Interviewer: A lone tryptophan sits in the binding site on our target, holo-[acyl-carrier-protein] synthase from Clostridia.

The target sequence is: MSIGIDIVEVERIKRACKNKRFFKKIFSDKEINTLNENKFFFQSIAARFAAKEAVAKALGTGIGEVSWKDIEILKDEKGKPRVFLYGKAKDIFLKKGFKFIDISLSHTKEYACAVACIMGGLFDESGNAGNHEENG

The starting nanobody, numbered sequentially along its chain, is: EVQLVESGGGLVQAGGSLRLSCAASGFTFDVLLNTWYRQAPGKEREWVAAIDFLDKTNYADSVKGRFTISRDNSKNTVYLQMNSLKPEDTAVYYCNVLAIDDDDNEVDYWGQGTQVTVSS

Co-folded model of the target and the binder:
């Protein structure tokens, strides 16, 4: 199991978003369209930014080795956030044998945080048994 | 013209410290990300550390707790403080700047590299 966590000040995101060029390089068009209708817009953006950072950390890397757009955060039909990996982030996920990724987001007026949990590879269905130890 | 100049490399004994600097000049673009990479002879280039436009930092697992990236915007300079150096840290270290130019294109700028050699 690999875990990443990140926290960010909403006000820093507000200031950065004054430069729309930064915003469009960090978020996909689909992410932007999903967020524009939310009255907690900056808190939601801050949470997604924290989620991208948390996922990169859980992969064992960080933003720099993977880009922000390699990690897309969208909502499903029920409003649950879902993670989609592309490019280098997907390559690392697959190379390490990871199978599951999930995230949780939260925010206040002033702060947003995210946690990412990535599982698989070292655990199969019987991961509590010694299968990996016996097979190497 | 944009130029990145690395400095601070050299020969150091294992357990020692070095501080690398990457000074940028001629820069008028919006900077998204400052990154350090390294490349040992005969190996692929390896990502080391990054600092983004919100000053959030990230490190490769191999350097976490030993290396610290920082930035002084008043000097357009990025630093890599390297402590507890090991022979396996021996490499040419490169700085990279990811920016957005006047035409909204992403542009990468690279320095020429600075050699770090760690001996026992």
């Amino acid at each position: 199991m690999s875990i990443g966590i990140d926290i960010v000040e909403v006000e820093r995101i507000k200031r950065a978003c004054k430069n729309k060029r930064f915003f469009k390089k960090i978020f996909s068009d689909k992410e932007i369209n999903t967020l524009n209708e939310n009255k907690f817009f900056f808190q939601s953006i801050a949470a997604r930014f924290a989620a991208k950072e948390a996922v990169a950390k859980a992969l064992g890397t960080g933003i720099g080795e993977v880009s922000w757009k390699d990690i897309e955060i969208l909502k499903d039909e029920k409003g649950k956030p879902r993670v989609f990996l592309y490019g280098k982030a997907k390559d690392i996920f697959l190379k390490k044998g990871f199978k599951f990724i999930d995230i949780s987001l939260s925010h206040t007026k002033e702060y947003a945080c995210a946690v990412a949990c990535i599982m698989g590879g070292l655990f199969d269905e019987s991961g509590n048994a010694g299968n990996h130890e016996e097979n190497g | 013209e944009v130029q990145l100049v690395e400095s601070g490399g050299g020969l150091v004994q294992a357990g020692g410290s070095l501080r690398l600097s990457c000074a940028a000049s001629g820069f008028t673009f919006d900077v998204l990300l400052n990154t350090w990479y390294r490349q040992a002879p005969g190996k692929e280039r390896e990502w080391v550390a990054a600092i983004d436009f919100l000053d959030k930092t990230n490190y490769a697992d191999s350097v976490k707790g030993r290396f610290t990236i920082s930035r002084d915007n008043s000097k357009n300079t990025v630093y890599l403080q390297m402590n507890s150096l090991k022979p396996e840290d021996t490499a040419v270290y490169y700085c990279n700047v990811l920016a957005i130019d006047d035409d909204d294109n992403e542009v990468d700028y690279w320095g020429q590299g600075t050699q770090v050699t760690v001996s026992s």

What surrounds that tryptophan?

Designer: Target Trp68 lies near a hydrophobic patch of Phe22, Ile26 and Phe49, basic Arg21 and Lys25, and a glycine-rich loop. Every structure and binding outcome here is computed, not measured. Each variant is compared with the incumbent, the best design so far.

Interviewer: Is E106L harmful or helpful?

Designer: Harmful, the prediction says. In CDR3, Glu106 rests against target Lys25. Leucine removes a negative charge beside that lysine, which may matter, but the variant has no reliable pose to inspect.

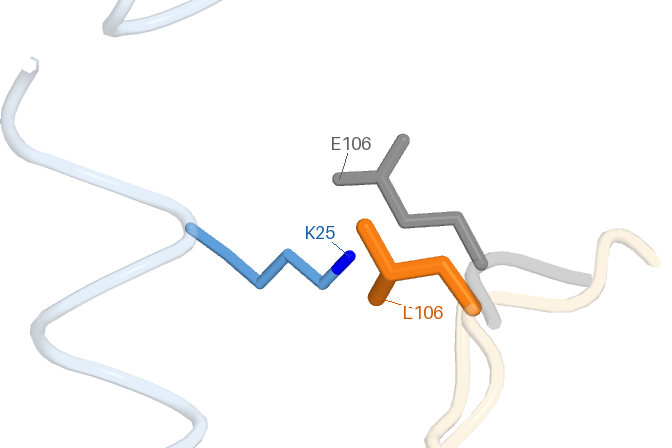
E106L overlaid on the earlier pose near target Lys25, with the old side chain gray, the new one orange and target residues blue. Each close-up shows one of several predicted models, with close polar atoms joined by dashes; some don't hold up in repeat predictions, and the text doesn't count them.

Interviewer: Would V31A/I100F strengthen the grip?

Designer: No, the predicted grip weakens. CDR1's Val31 only grazes target Phe22, while CDR3's Ile100 lies against Arg21, Phe22 and Lys25. A rigid ring might fit poorly there, but the pose is uncertain and neither mutation is isolated.

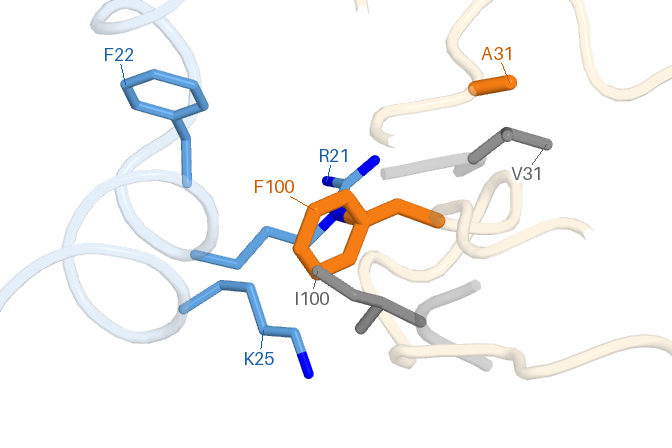
V31A/I100F near target Arg21, Phe22 and Lys25.

Interviewer: Can I order D104W without losing binding?

Designer: No, expect a large drop. CDR3's Asp104 forms a salt bridge with target Arg21 and a backbone hydrogen bond with Lys25. Tryptophan cannot supply that charge, and no dependable pose emerges.

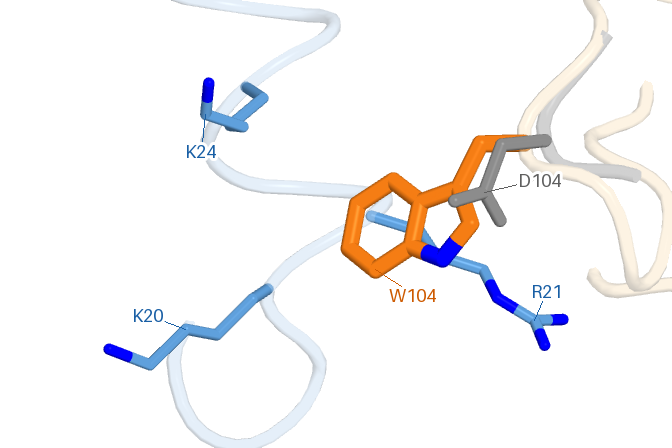
D104W near target Lys20, Arg21 and Lys24.

Interviewer: How would binding shift with N58I/D104P?

Designer: It is predicted to weaken. In CDR2, isoleucine cannot replace Asn58's hydrogen bond to target Glu53, and proline gives up the Arg21 salt bridge. Either could matter, and the new pose is unresolved.

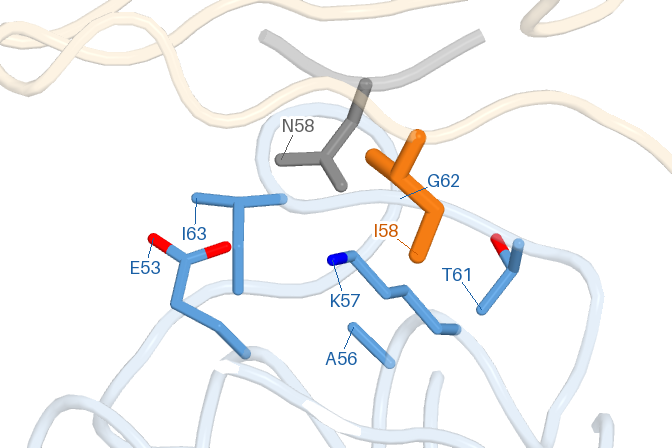
N58I near target Glu53, Lys57 and the Thr61 to Ile63 stretch.

Interviewer: Consider A50I. Does it raise, lower or preserve binding?

Designer: It lowers predicted binding sharply. CDR2's Ala50 just brushes target Ile63 and Gly64. A branched side chain may crowd that loop, though no trustworthy pose confirms it.

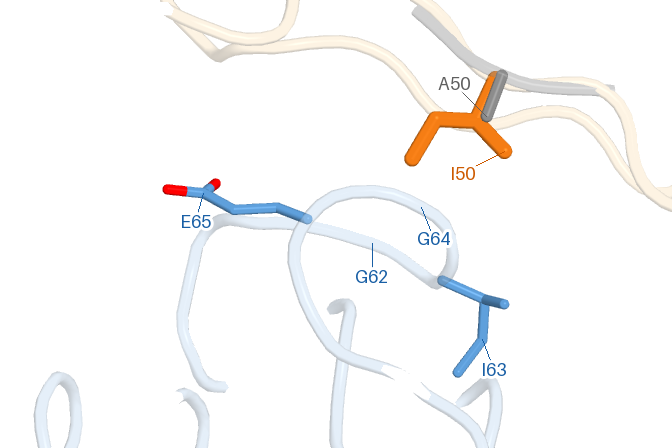
A50I overlaid on the earlier pose beside target Gly62 to Glu65.

Interviewer: Good or bad for binding: E106Y?

Designer: Very bad, as modelled, with no convincing pose. Like leucine, tyrosine removes the acid beside target Lys25, suggesting that charge counts for more here than hydrophobic surface.

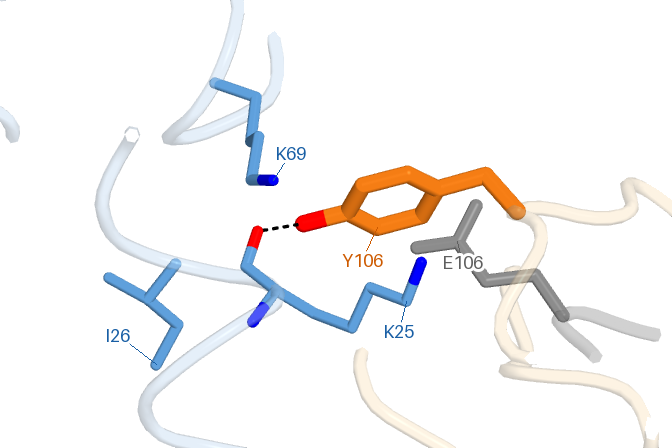
E106Y near target Lys25, Ile26 and Lys69.

Interviewer: Does D104Y help or harm?

Designer: It harms predicted binding badly, leaving the pose uncertain. Every replacement tried for Asp104 removes its salt bridge to target Arg21, a plausible common cause.

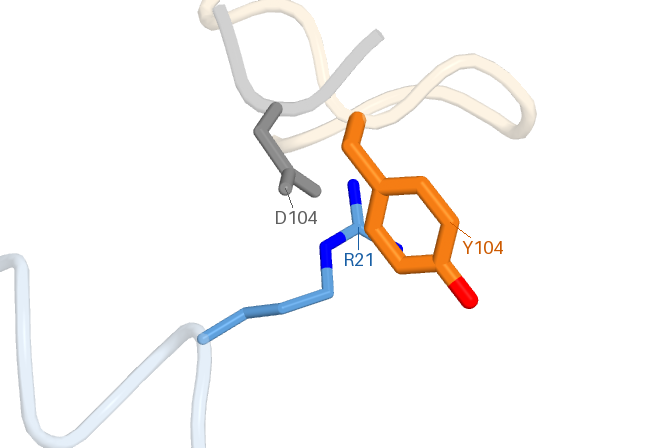
D104Y overlaid on the earlier pose beside target Arg21.

Interviewer: Would L33N tighten the binder's hold?

Designer: Yes, greatly, in the prediction, and it becomes the incumbent. CDR1's Leu33 leans on target Trp68. Asparagine keeps that contact, adds packing against Ile63 and hydrogen-bonds to its backbone. Binder Thr35 also bonds to Ile63's backbone, and Tyr37 to those of Thr61 and Glu65. Satisfying the loop's exposed backbone seems to outweigh losses such as binder Asp30's bond to Asn19.

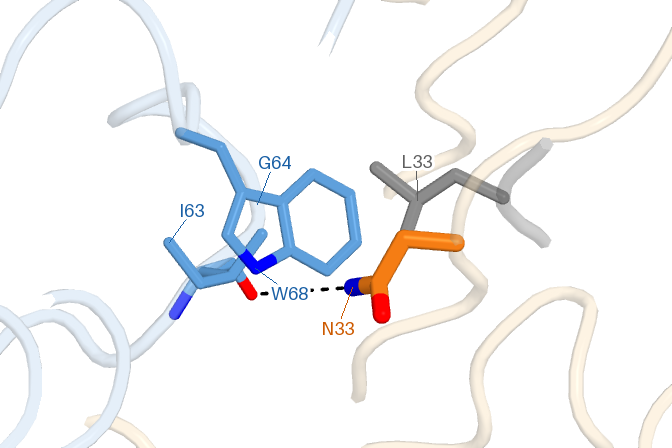
L33N near target Ile63, Gly64 and Trp68.

Interviewer: Is T35H safe to order?

Designer: No, binding is expected to fall steeply. CDR1's Thr35 makes one of those bonds to target Ile63. Histidine may be too bulky to reproduce it, though its placement is unreliable.

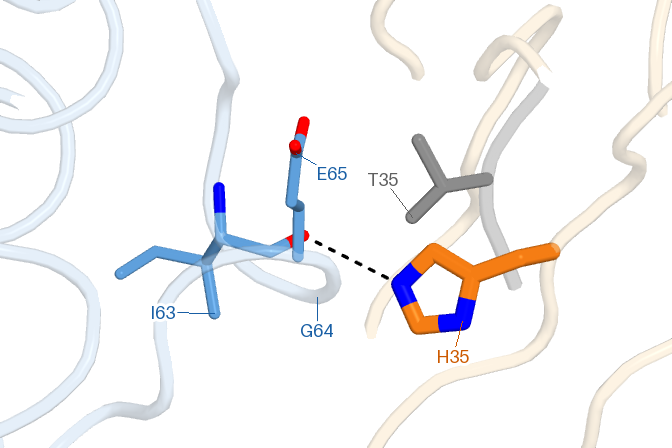
T35H beside target Ile63, Gly64 and Glu65.

Interviewer: What would N58D do to binding?

Designer: Weaken it, according to the model. Asn58 now hydrogen-bonds to target Lys57. Aspartate makes a salt bridge instead, but sits close to the target's acidic Asp6, and binder Lys56 loses its bond to Ile7's backbone. Repulsion may outweigh the new pairing.

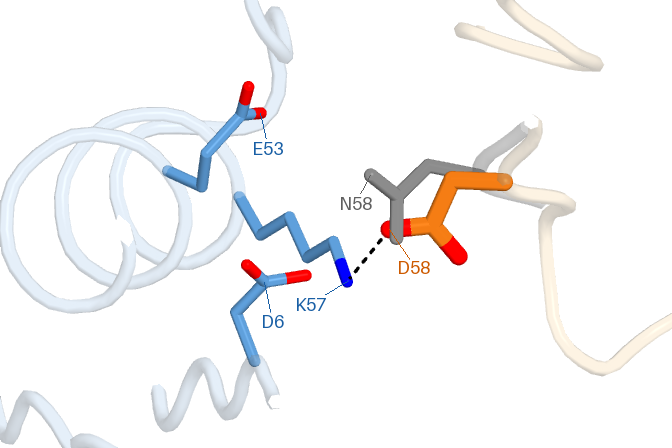
N58D among target Asp6, Glu53 and Lys57.

Interviewer: Take F53Y/N58H. Does binding rise, fall or hold?

Designer: It rises in the prediction, giving a new incumbent. CDR2's Phe53 contacts target Ala16, Phe22 and Ile26. Tyrosine leaves Ala16, keeps the other two, reaches Phe49 and hydrogen-bonds to Lys25. His58 bonds to target Glu53 as well as Lys57. Binder Asp30 gains a salt bridge to Lys25, although Asn33 loses its Ile63 bond. Neither mutation can take the credit alone.

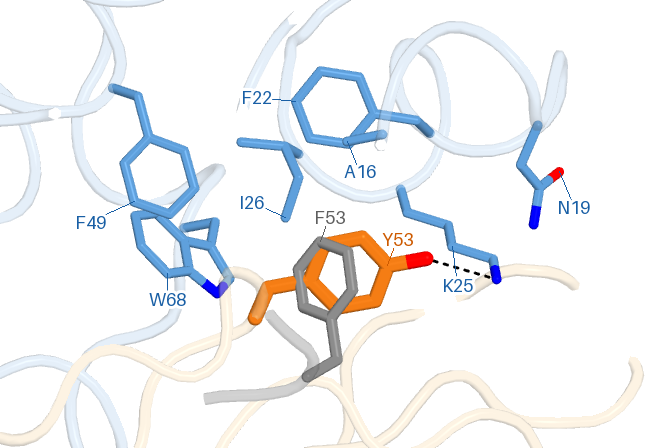
F53Y near target Phe22, Lys25, Ile26, Phe49 and Trp68.

Interviewer: Is Y53F/D55G good or bad?

Designer: Very bad for predicted binding. Phenylalanine still fills the hydrophobic patch, but the hydroxyl's bond to target Lys25 disappears, as does binder Asp30's salt bridge. CDR2 position 55 hardly meets target Arg12 either way, though glycine could loosen the binder's loop. Their effects cannot be separated.

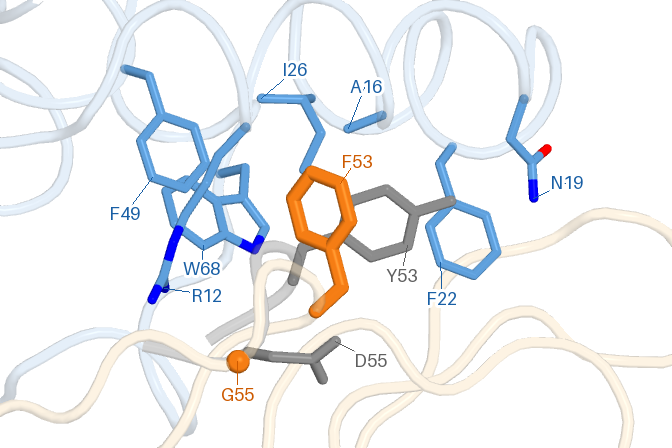
Y53F/D55G near target Arg12, Phe22, Ile26 and Phe49.

Interviewer: Harmful or helpful: D108K?

Designer: Helpful, the model suggests, so it joins the incumbent. CDR3's Asp108 has a salt bridge with target Lys88, which lysine trades for a hydrogen bond to Glu65's backbone. Binder Asn33 leaves Trp68 and regains its Ile63 bond, while Leu32 gains a backbone bond with Trp68. A better hold around the target loop may explain the gain.

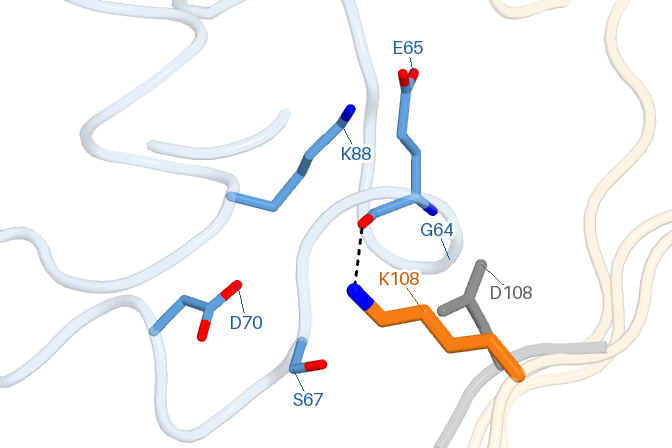
D108K near target Glu65, Ser67, Asp70 and Lys88.

Interviewer: Would L32Q/T35P strengthen binding?

Designer: No, modelled binding weakens. CDR1's Leu32 nestles against target Lys25 and Trp68, whereas glutamine only skims them and the backbone bond goes. Proline lacks Thr35's hydroxyl for bonding to Ile63. Both losses could contribute.

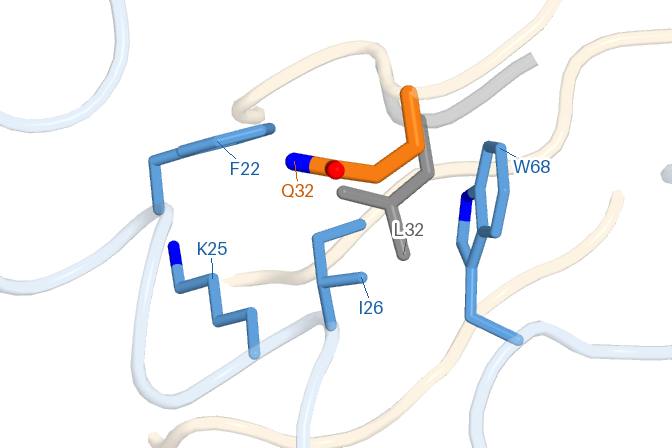
L32Q near target Phe22, Lys25, Ile26 and Trp68.

Interviewer: Can I order L98W without worrying?

Designer: No, predicted binding drops a long way. CDR3's Leu98 touches target Ser67, and tryptophan adds Ile63 and Trp68. Yet binder Asp30 and Leu32 both lose Lys25, with Asp30 turning to Arg21. The extra bulk may disturb neighbouring contacts.

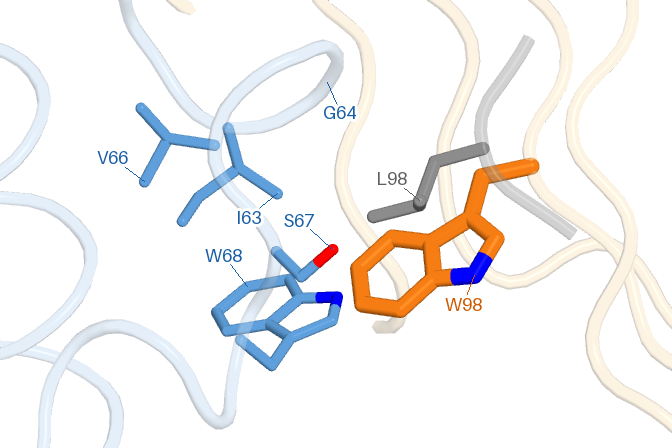
L98W near target Ile63, Ser67 and Trp68.

Interviewer: How would binding change with N33V/Y53M?

Designer: It would weaken greatly, by prediction. Valine touches target Ile63, Gly64 and Trp68 but loses Asn33's hydrogen bond. Methionine keeps the hydrophobic patch but loses Lys25. The pose moves, and binder Thr35 and Tyr37 lose their bonds to the Ile63 and Thr61 backbones. Packing alone seems a poor substitute, though the blame cannot be divided.

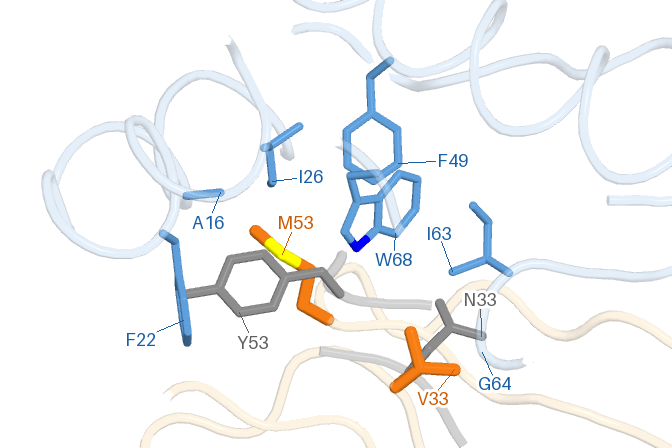
N33V/Y53M near target Phe22, Ile26, Phe49, Ile63 and Trp68.

Interviewer: Which design comes out best?

Designer: The one carrying L33N/F53Y/N58H/D108K. Its predicted binding is far better than the start's, with a confidently modelled interface.

Its sequence is: EVQLVESGGGLVQAGGSLRLSCAASGFTFDVLNNTWYRQAPGKEREWVAAIDYLDKTHYADSVKGRFTISRDNSKNTVYLQMNSLKPEDTAVYYCNVLAIDDDDNEVKYWGQGTQVTVSS

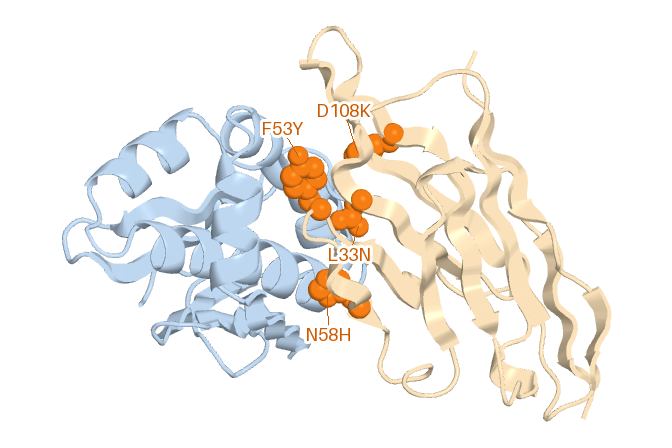
The final complex, with the target pale blue, the binder pale orange and side chains that differ from the start as orange spheres.

Interviewer: What does this target want from a binder?

Designer: The predictions favor hydrogen bonds to its loop backbone from Thr61 to Glu65, supplied by the binder's compact, polar Asn33 and Thr35 and longer-reaching Tyr37 and Lys108. They favor leucine at binder position 32 against target Trp68, and an aromatic at 53 in the hydrophobic patch, probably with a hydroxyl for Lys25. Binder position 58 seems to suit a polar, nonacidic side chain beside target Glu53 and Lys57. Keep the binder's Asp30 and Asp104 opposite Lys25 and Arg21, and its Lys56 opposite Asp6. The predictions argue against added bulk at binder positions 35, 50 and 98, and against trading the acids at 104 and 106 for hydrophobic residues.